Refining a nanobody against a Dabb family protein

The starting design is a nanobody of 115 residues that sits against a Dabb family protein from an unclassified Aureispira. Its CDR2 and part of its framework lie on the target's helices, while CDR3 reaches a neighbouring strand. Every structure and outcome here is computed, and none has been measured.

Target sequence: MGCKLEKMLRHIVLFKIFDPEHNIPKAMAFFYTLPEIEEVQHFSLQQDQDSILLYTEFESKAALKIYLEHDIHTEVKRNTERLIEEKKIFDF

Starting nanobody: EVQLVESGGGLVQTGDSLRLSCAASGSISEFNSVAWFRQAPGKQRELVARVYVIDTFYYADFAKVRFTISRDTAKQTVYLQMSSLRPEDTAVYYCAVSKGERAYWGQGTQVTVSS

Computed backbone of the complex, before any changes:
């Protein structure tokens, strides 16, 4: 079923957060800066009691690579990595 | 919807100080973060300084000592105080804000530092 037309690449990350009552608001504040990255075509955050779902879309794998290496993404990672107990990444 | 208008750029000499302003059309207390970026000719846009709603600050290495970001919630204005300016600080400076799941950008103000 492979279509090679310009479909969006979905990059979805589920984060489980340590001490979620105190740390989810902190992590969310950092994650909300990610749409500043030009390559992000769609951005959504959802949360429940102990987890954050980060939904992003990109035009290509090259665009995703630029996002992952972007200074904004690096700053977000640096400020959130100690808050994250576990993460799972789904690209499709 | 947020509109941002930068001002305060101009031509200055090496060693001078300059304060950039960014007027916002809404309440800046509601922003997730406010930031300054810059883009020099032929270079990628780069983050200069940011303050998050949780009062965490970020400064790029080139800005740590010489630049200060601040907010005036009464005037709905974000500032970038720049000191000890150098020719390599020449760039268009952009104000950016994060509100909800969206980012908003100003059109930029030119800063030119002559040697």
């Amino acid at each position: 079923m492979g279509c090679k037309l310009e479909k969006m690449l979905r990059h979805i990350v589920l984060f489980k957060i340590f001490d979620p009552e105190h740390n989810i608001p902190k992590a969310m504040a950092f994650f909300y800066t990610l749409p500043e990255i030009e390559e992000v075509q769609h951005f959504s955050l959802q949360q429940d009691q102990d987890s954050i779902l980060l939904y992003t879309e990109f035009e290509s794998k090259a665009a995703l690579k630029i996002y992952l290496e972007h200074d904004i993404h690096t700053e977000v990672k640096r400020n959130t990595e100690r808050l994250i107990e576990e993460k799972k990444i789904f690209d499709f | 919807e947020v509109q941002l208008v930068e001002s305060g750029g101009g031509l200055v000499q090496t060693g001078d100080s300059l304060r950039l302003s960014c007027a916002a059309s809404g309440s800046i207390s509601e922003f997730n973060s406010v930031a300054w970026f810059r883009q020099a000719p032929g270079k990628q846009r780069e983050l200069v300084a940011r303050v998050y709603v949780i009062d965490t600050f970020y400064y790029a290495d080139f800005a740590k000592v010489r630049f200060t970001i601040s907010r005036d919630t009464a005037k709905q204005t974000v500032y970038l105080q720049m000191s000890s300016l150098r020719p390599e600080d020449t760039a268009v400076y952009y104000c950016a804000v994060s509100k909800g799941e969206r980012a908003y950008w100003g059109q930029g103000t030119q800063v030119t530092v002559s040697s």

Residues are numbered sequentially along each chain, not by an antibody scheme. The binder's Tyr52 and Ile54 cover a largely nonpolar patch around target Phe30. Binder Arg50 forms a salt bridge with target Glu36, which also meets the binder's Phe37, Ala103 and Trp105. Each candidate is built from, and compared with, the best design so far, called the parent.

The first candidate is Thr56Asp, at a CDR2 threonine that rests on target Phe30. The replacement is predicted to be harmless, though no gain, and the parent stays. Aspartate only grazes target Phe30 and Asn79, which suggests that the threonine's contact contributes little.

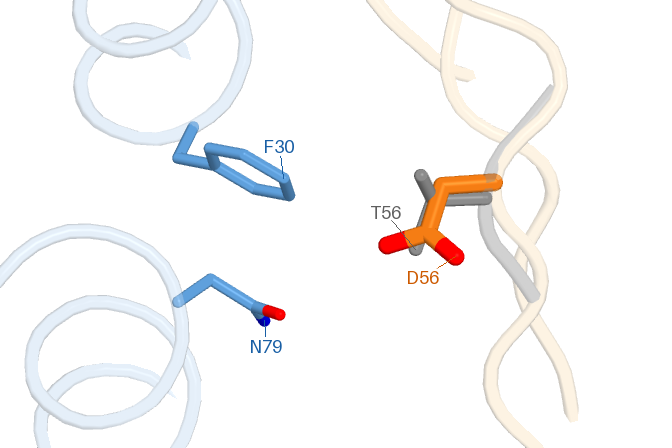
Thr56Asp beside target Phe30 and Asn79, with the old side chain gray, the new one orange and target residues blue. The close-ups each come from a single predicted structure, whose polar contacts are dashed; only those that persist from model to model count as bonds in the text.

Next comes Asn32Leu/Arg50Thr/Val97Asn. Binder Asn32 lies against the target's Tyr32, Arg50 meets target Thr33 and Glu36, and Val97 brushes Glu36. The set is predicted to be very harmful and is dropped. No reliable binding arrangement emerges. Losing the salt bridge is a plausible cause, but the three replacements cannot be separated.

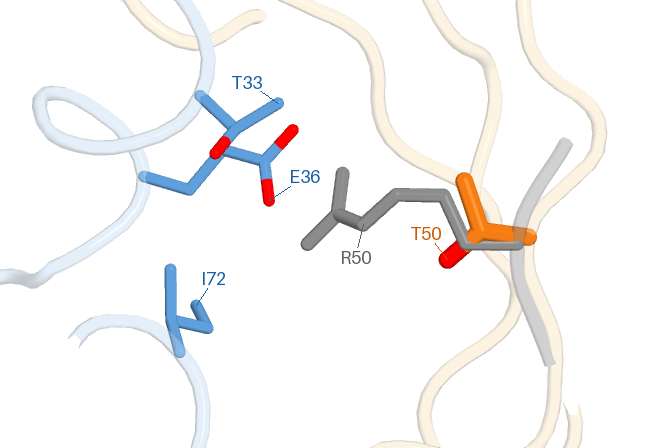
Arg50Thr overlaid on the parent's pose, with target Thr33, Glu36 and Ile72.

Ile54Leu alters a CDR2 side chain that touches target Lys26, Ala29 and Phe30. The prediction is that it is harmful, so isoleucine stays. Leucine keeps only the Lys26 contact. The two residues are equally large and similarly nonpolar, so shape probably matters: isoleucine branches closer to the backbone and seems to fit this helix surface better.

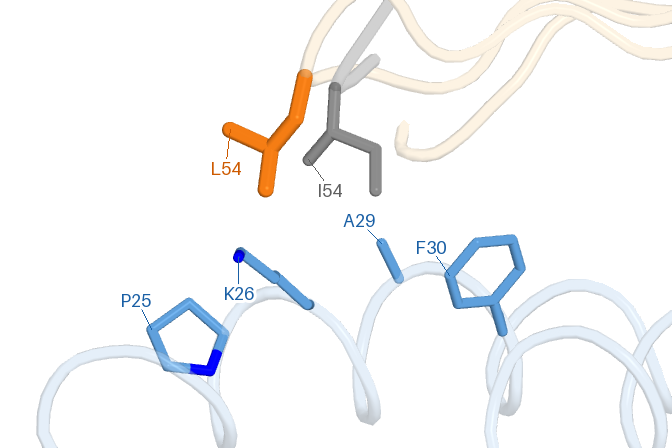
Ile54Leu with target Pro25, Lys26, Ala29 and Phe30.

Ser33Arg/Arg50Pro/Ile54Val changes the salt-bridging arginine, the same isoleucine, and a CDR1 serine that skims target Thr33 and Glu36. This candidate is predicted to be harmful and is set aside. The nanobody adopts a different pose, with Arg33 hydrogen bonding to the backbone of target Ile89 and leaning on Phe90. Pro50 and Val54 make no lasting contact, so the original site may have lost too much support.

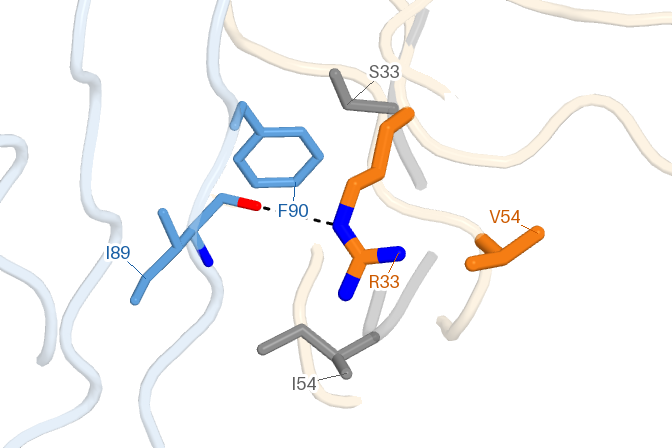
Ser33Arg and Ile54Val with target Ile89 and Phe90, the parent overlaid on the candidate's pose.

In Asn32Tyr/Thr56Glu/Ser98Asn, the outgoing Asn32 touches target Tyr32, Thr56 touches target Phe30, and Ser98 hydrogen bonds to the backbone of target Tyr32. Together the replacements are predicted to be helpful, and this becomes the parent. The new tyrosine covers target Ala29 as well as Tyr32, while Glu56 remains on Phe30. Asn98 settles against target Tyr32 and Thr33 and hydrogen bonds to Glu36, and binder Glu101 gains a hydrogen bond to target Ser44. Broader coverage and added polar pairing may both contribute, though no replacement can be credited alone.

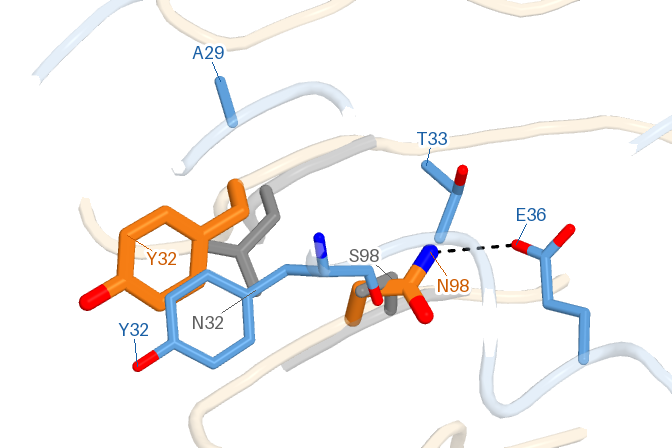
Ser98Asn and Asn32Tyr with target Ala29, Tyr32, Thr33 and Glu36.

Ser33His/Ile54Leu/Glu56Tyr takes the serine near target Thr33 and Glu36 along with two CDR2 residues that touch target Phe30. It is predicted to be strongly harmful, and the parent is kept. The complex has no dependable pose. Leucine was already unfavorable alone, and the two added rings may crowd the interface.

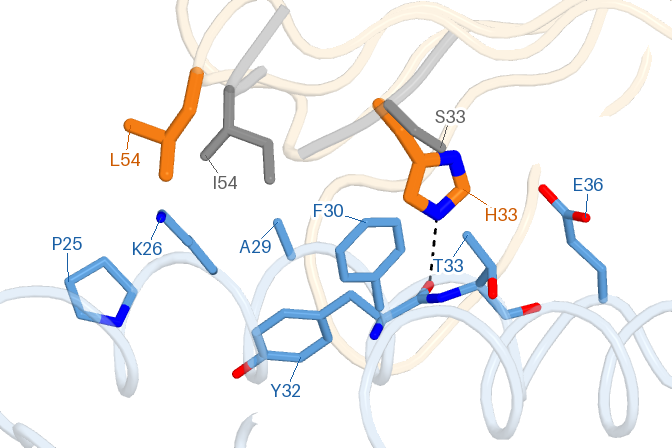
Ser33His and Ile54Leu with target residues including Lys26, Phe30, Thr33 and Glu36.

Ile28Leu/Val53Asn involves a CDR1 isoleucine with no sustained target contact and a CDR2 valine that just reaches target Ala29. The pair is predicted to be helpful and is carried forward. Leu28 still stays off the target, and Asn53 touches Ala29 just as lightly. The contacts do not explain the gain, although an effect on loop shape is possible.

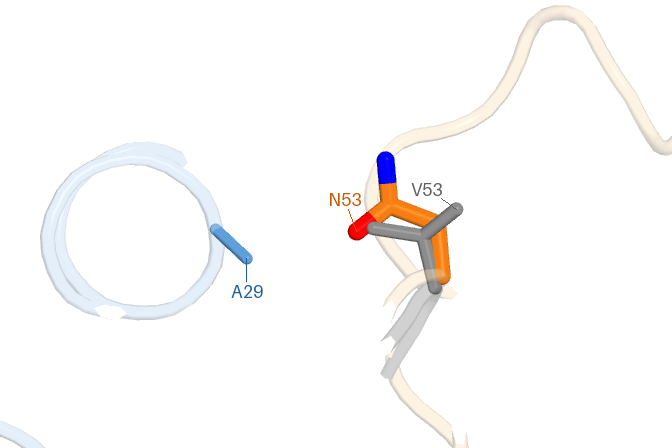
Val53Asn beside target Ala29.

Ser33Thr/Tyr52Asn enlarges the serine beside target Thr33 and Glu36 and replaces the tyrosine lying across target Phe30 and Thr33. Prediction marks it as very harmful, and it is discarded. With no trustworthy pose, the reason is uncertain, but a small amide is unlikely to cover the nonpolar surface that the ring did.

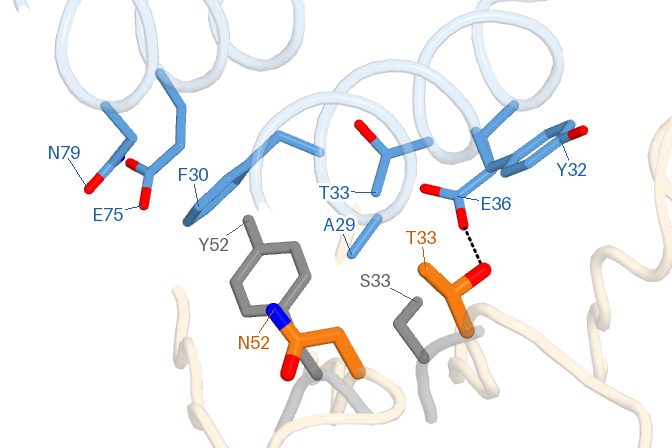
Tyr52Asn and Ser33Thr with target residues including Phe30, Thr33 and Glu36.

The next candidate is Tyr32Asn/Gly100Asn/Glu101Asp. Binder Tyr32 rests on the target's Tyr32, which Gly100 also grazes. Glu101 lies along target Phe43 and Ser44, hydrogen bonding to Ser44 and to the backbone of Leu45. The combination is predicted to be harmful, leaving the parent in place. Both asparagines still reach target Tyr32, Asn100 only faintly, but Asp101 retains just Phe43. One carbon shorter than glutamate, it probably cannot span the distance to the strand's hydrogen-bonding groups.

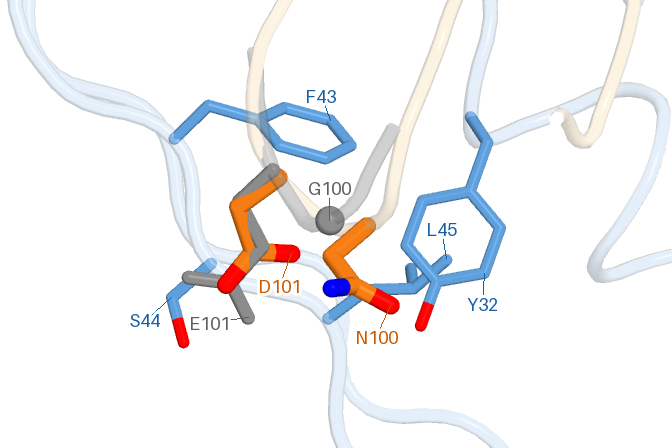
Glu101Asp and Gly100Asn with target Tyr32, Phe43, Ser44 and Leu45.

Ile54Tyr/Glu101Tyr puts rings in place of the isoleucine on target Lys26, Ala29 and Phe30 and the glutamate on the target strand. The predicted effect is severely harmful, and neither is kept. Tyr54 meets target Pro25 and Ala29 but loses Lys26 and Phe30. Tyr101 spreads over target Tyr32, Phe43, Ser44 and Leu45, keeping the backbone hydrogen bond but not the one to Ser44. Extra bulk apparently does not make up for the specific contacts lost.

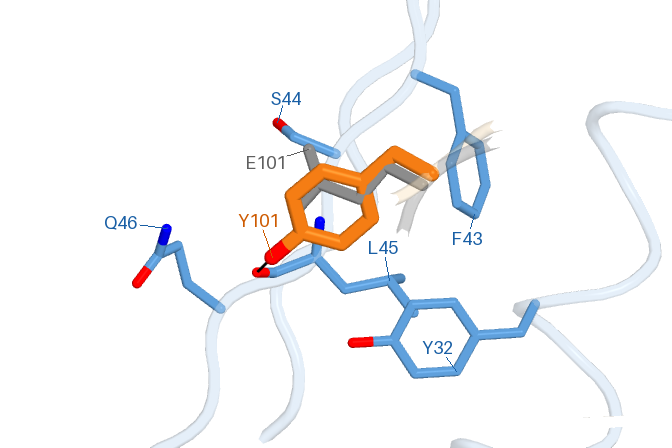
Glu101Tyr with target Tyr32, Phe43, Ser44, Leu45 and Gln46.

Arg50Tyr/Asn98Thr replaces two partners of target Thr33 and Glu36, of which Asn98 also hydrogen bonds to the backbone of target Tyr32. This pair is predicted to be highly harmful and is rejected. The model finds no convincing placement. Tyrosine lacks the positive charge and threonine lacks the amide, so Glu36 may lose both polar partners at once.

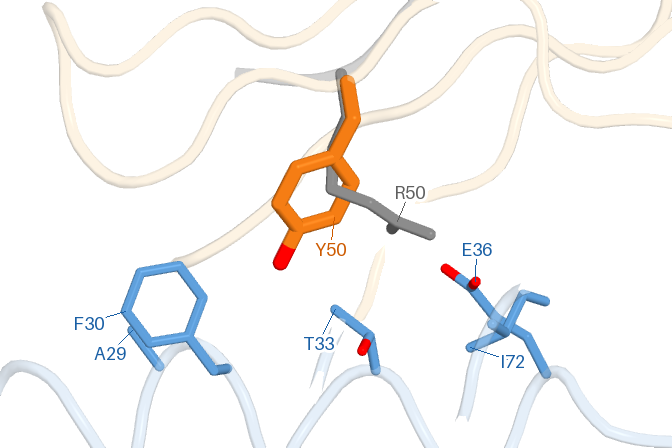
Arg50Tyr overlaid on the parent's pose, with target residues including Thr33, Glu36 and Ile72.

Glu56Asp/Tyr58Trp changes a glutamate that now only brushes target Phe30 and a tyrosine that leans on target Glu75. It comes out as harmful in the prediction, so the parent stands. Asp56 brushes Phe30 too, and Trp58 keeps the Glu75 contact while adding a hydrogen bond to it. These contacts leave the decline unexplained, and show that a new hydrogen bond does not guarantee a better design.

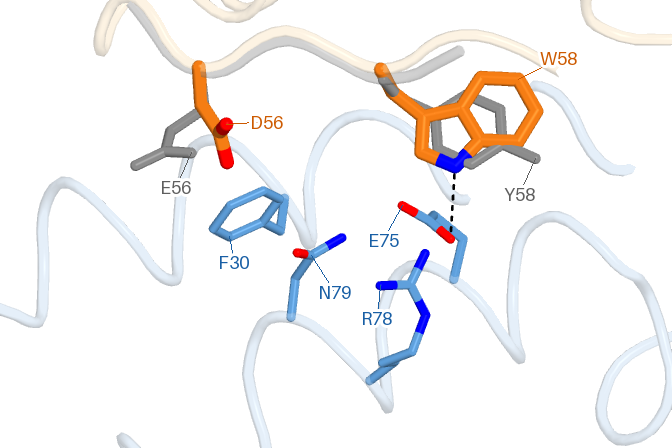
Tyr58Trp and Glu56Asp with target Phe30, Glu75, Arg78 and Asn79.

Lys99Tyr replaces a CDR3 lysine that has no stable contact with the target. The replacement is predicted to be helpful and passes into the parent. Tyr99 does not engage the target either, but framework Leu47 now rests on target Ile72. The benefit is presumably indirect, perhaps through a change in how the loop and framework sit.

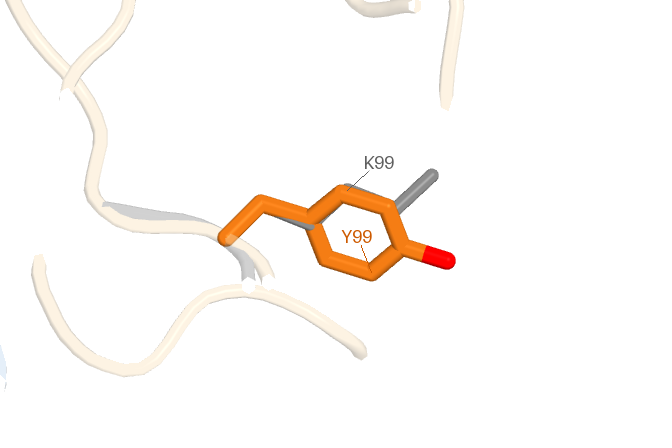
Lys99Tyr, with no target residue close enough to be drawn.

Tyr52Phe/Glu56Leu removes the hydroxyl from the ring on target Phe30 and Thr33 and swaps out the glutamate at the edge of Phe30. The two are predicted to be harmful together and are not adopted. Phe52 adds target Ala29 and Leu56 presses on Phe30, but binder Ile54 loses Phe30 and binder Leu47 loses Ile72. The new nonpolar contacts seem to come at the expense of existing ones.

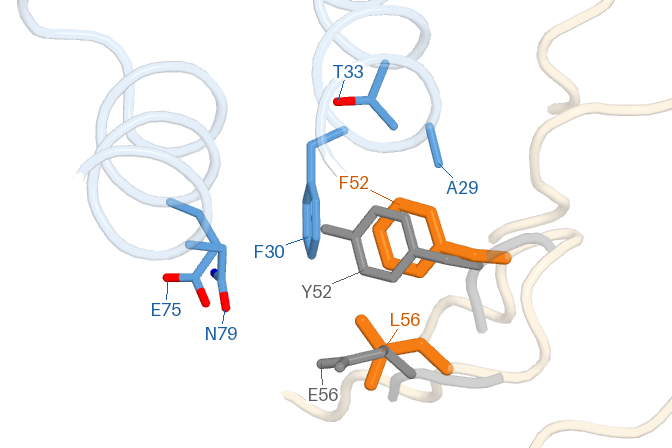
Tyr52Phe and Glu56Leu with target residues including Ala29, Phe30 and Thr33.

Tyr52Gln/Tyr58Asp replaces two CDR2 rings, one on target Phe30 and Thr33 and the other on target Glu75. A very harmful effect is predicted, and both tyrosines stay. No credible pose is found. Glutamine would offer less nonpolar cover, and aspartate would bring a negative charge near Glu75, so either could be responsible.

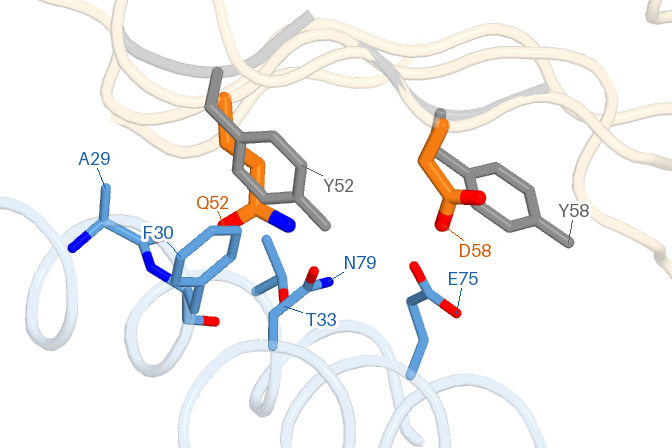
Tyr52Gln and Tyr58Asp overlaid on the parent's pose, with target residues including Phe30, Thr33 and Glu75.

Tyr58Val/Asn98Tyr changes the ring on target Glu75 and the asparagine that hydrogen bonds to target Glu36 and the Tyr32 backbone. This candidate is predicted to be strongly harmful and is left behind. Its position on the target is unresolved. Valine may be too short to reach Glu75, and tyrosine may be too large for the asparagine's niche.

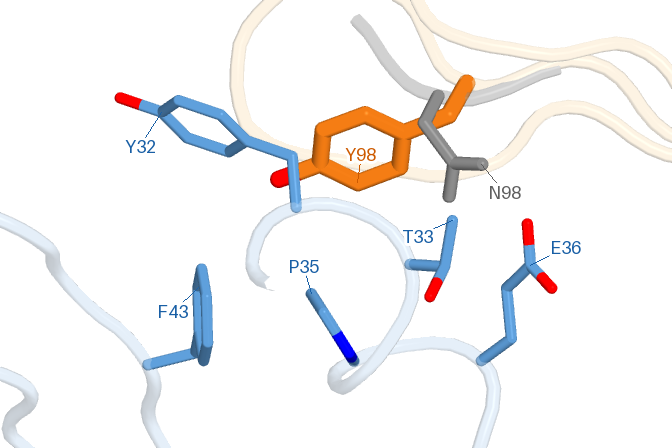
Asn98Tyr with target Tyr32, Thr33, Pro35, Glu36 and Phe43.

The best design overall is the Lys99Tyr candidate, which carries Ile28Leu/Asn32Tyr/Val53Asn/Thr56Glu/Ser98Asn/Lys99Tyr relative to the start. It is predicted to be far better than the starting nanobody, and its interface is modelled with confidence.

Final nanobody: EVQLVESGGGLVQTGDSLRLSCAASGSLSEFYSVAWFRQAPGKQRELVARVYNIDEFYYADFAKVRFTISRDTAKQTVYLQMSSLRPEDTAVYYCAVNYGERAYWGQGTQVTVSS

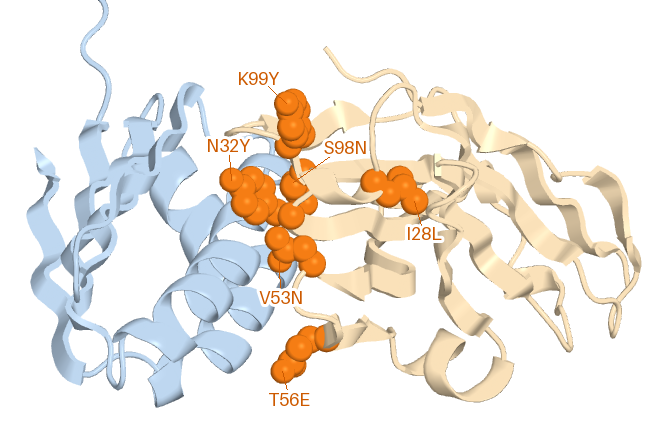
The final complex, with the target pale blue, the binder pale orange and side chains that differ from the start as orange spheres.

Against this target, the predictions favor a close nonpolar fit on the helix bearing Ala29 and Phe30, supplied by the binder's Ile54 and its tyrosines at 32 and 52. They favor polar partners for target Glu36, namely a positive Arg50 and a compact Asn98, with binder Phe37, Ala103 and Trp105 around it. Binder position 101 appears to need glutamate's reach to hydrogen bond with target Ser44 and the Leu45 backbone. Binder Tyr58 on target Glu75, and Phe37 and Leu47 on target Ile72, complete the interface.

The predictions disfavor reshaping binder Ile54, even to leucine. They also argue against removing Arg50, trading the CDR2 tyrosines for polar non-aromatic residues, enlarging Ser33, or replacing Asn98 or Glu101, although that evidence comes from combined replacements. Positions with little or no target contact, such as binder 99, are worth exploring while the central contacts are preserved.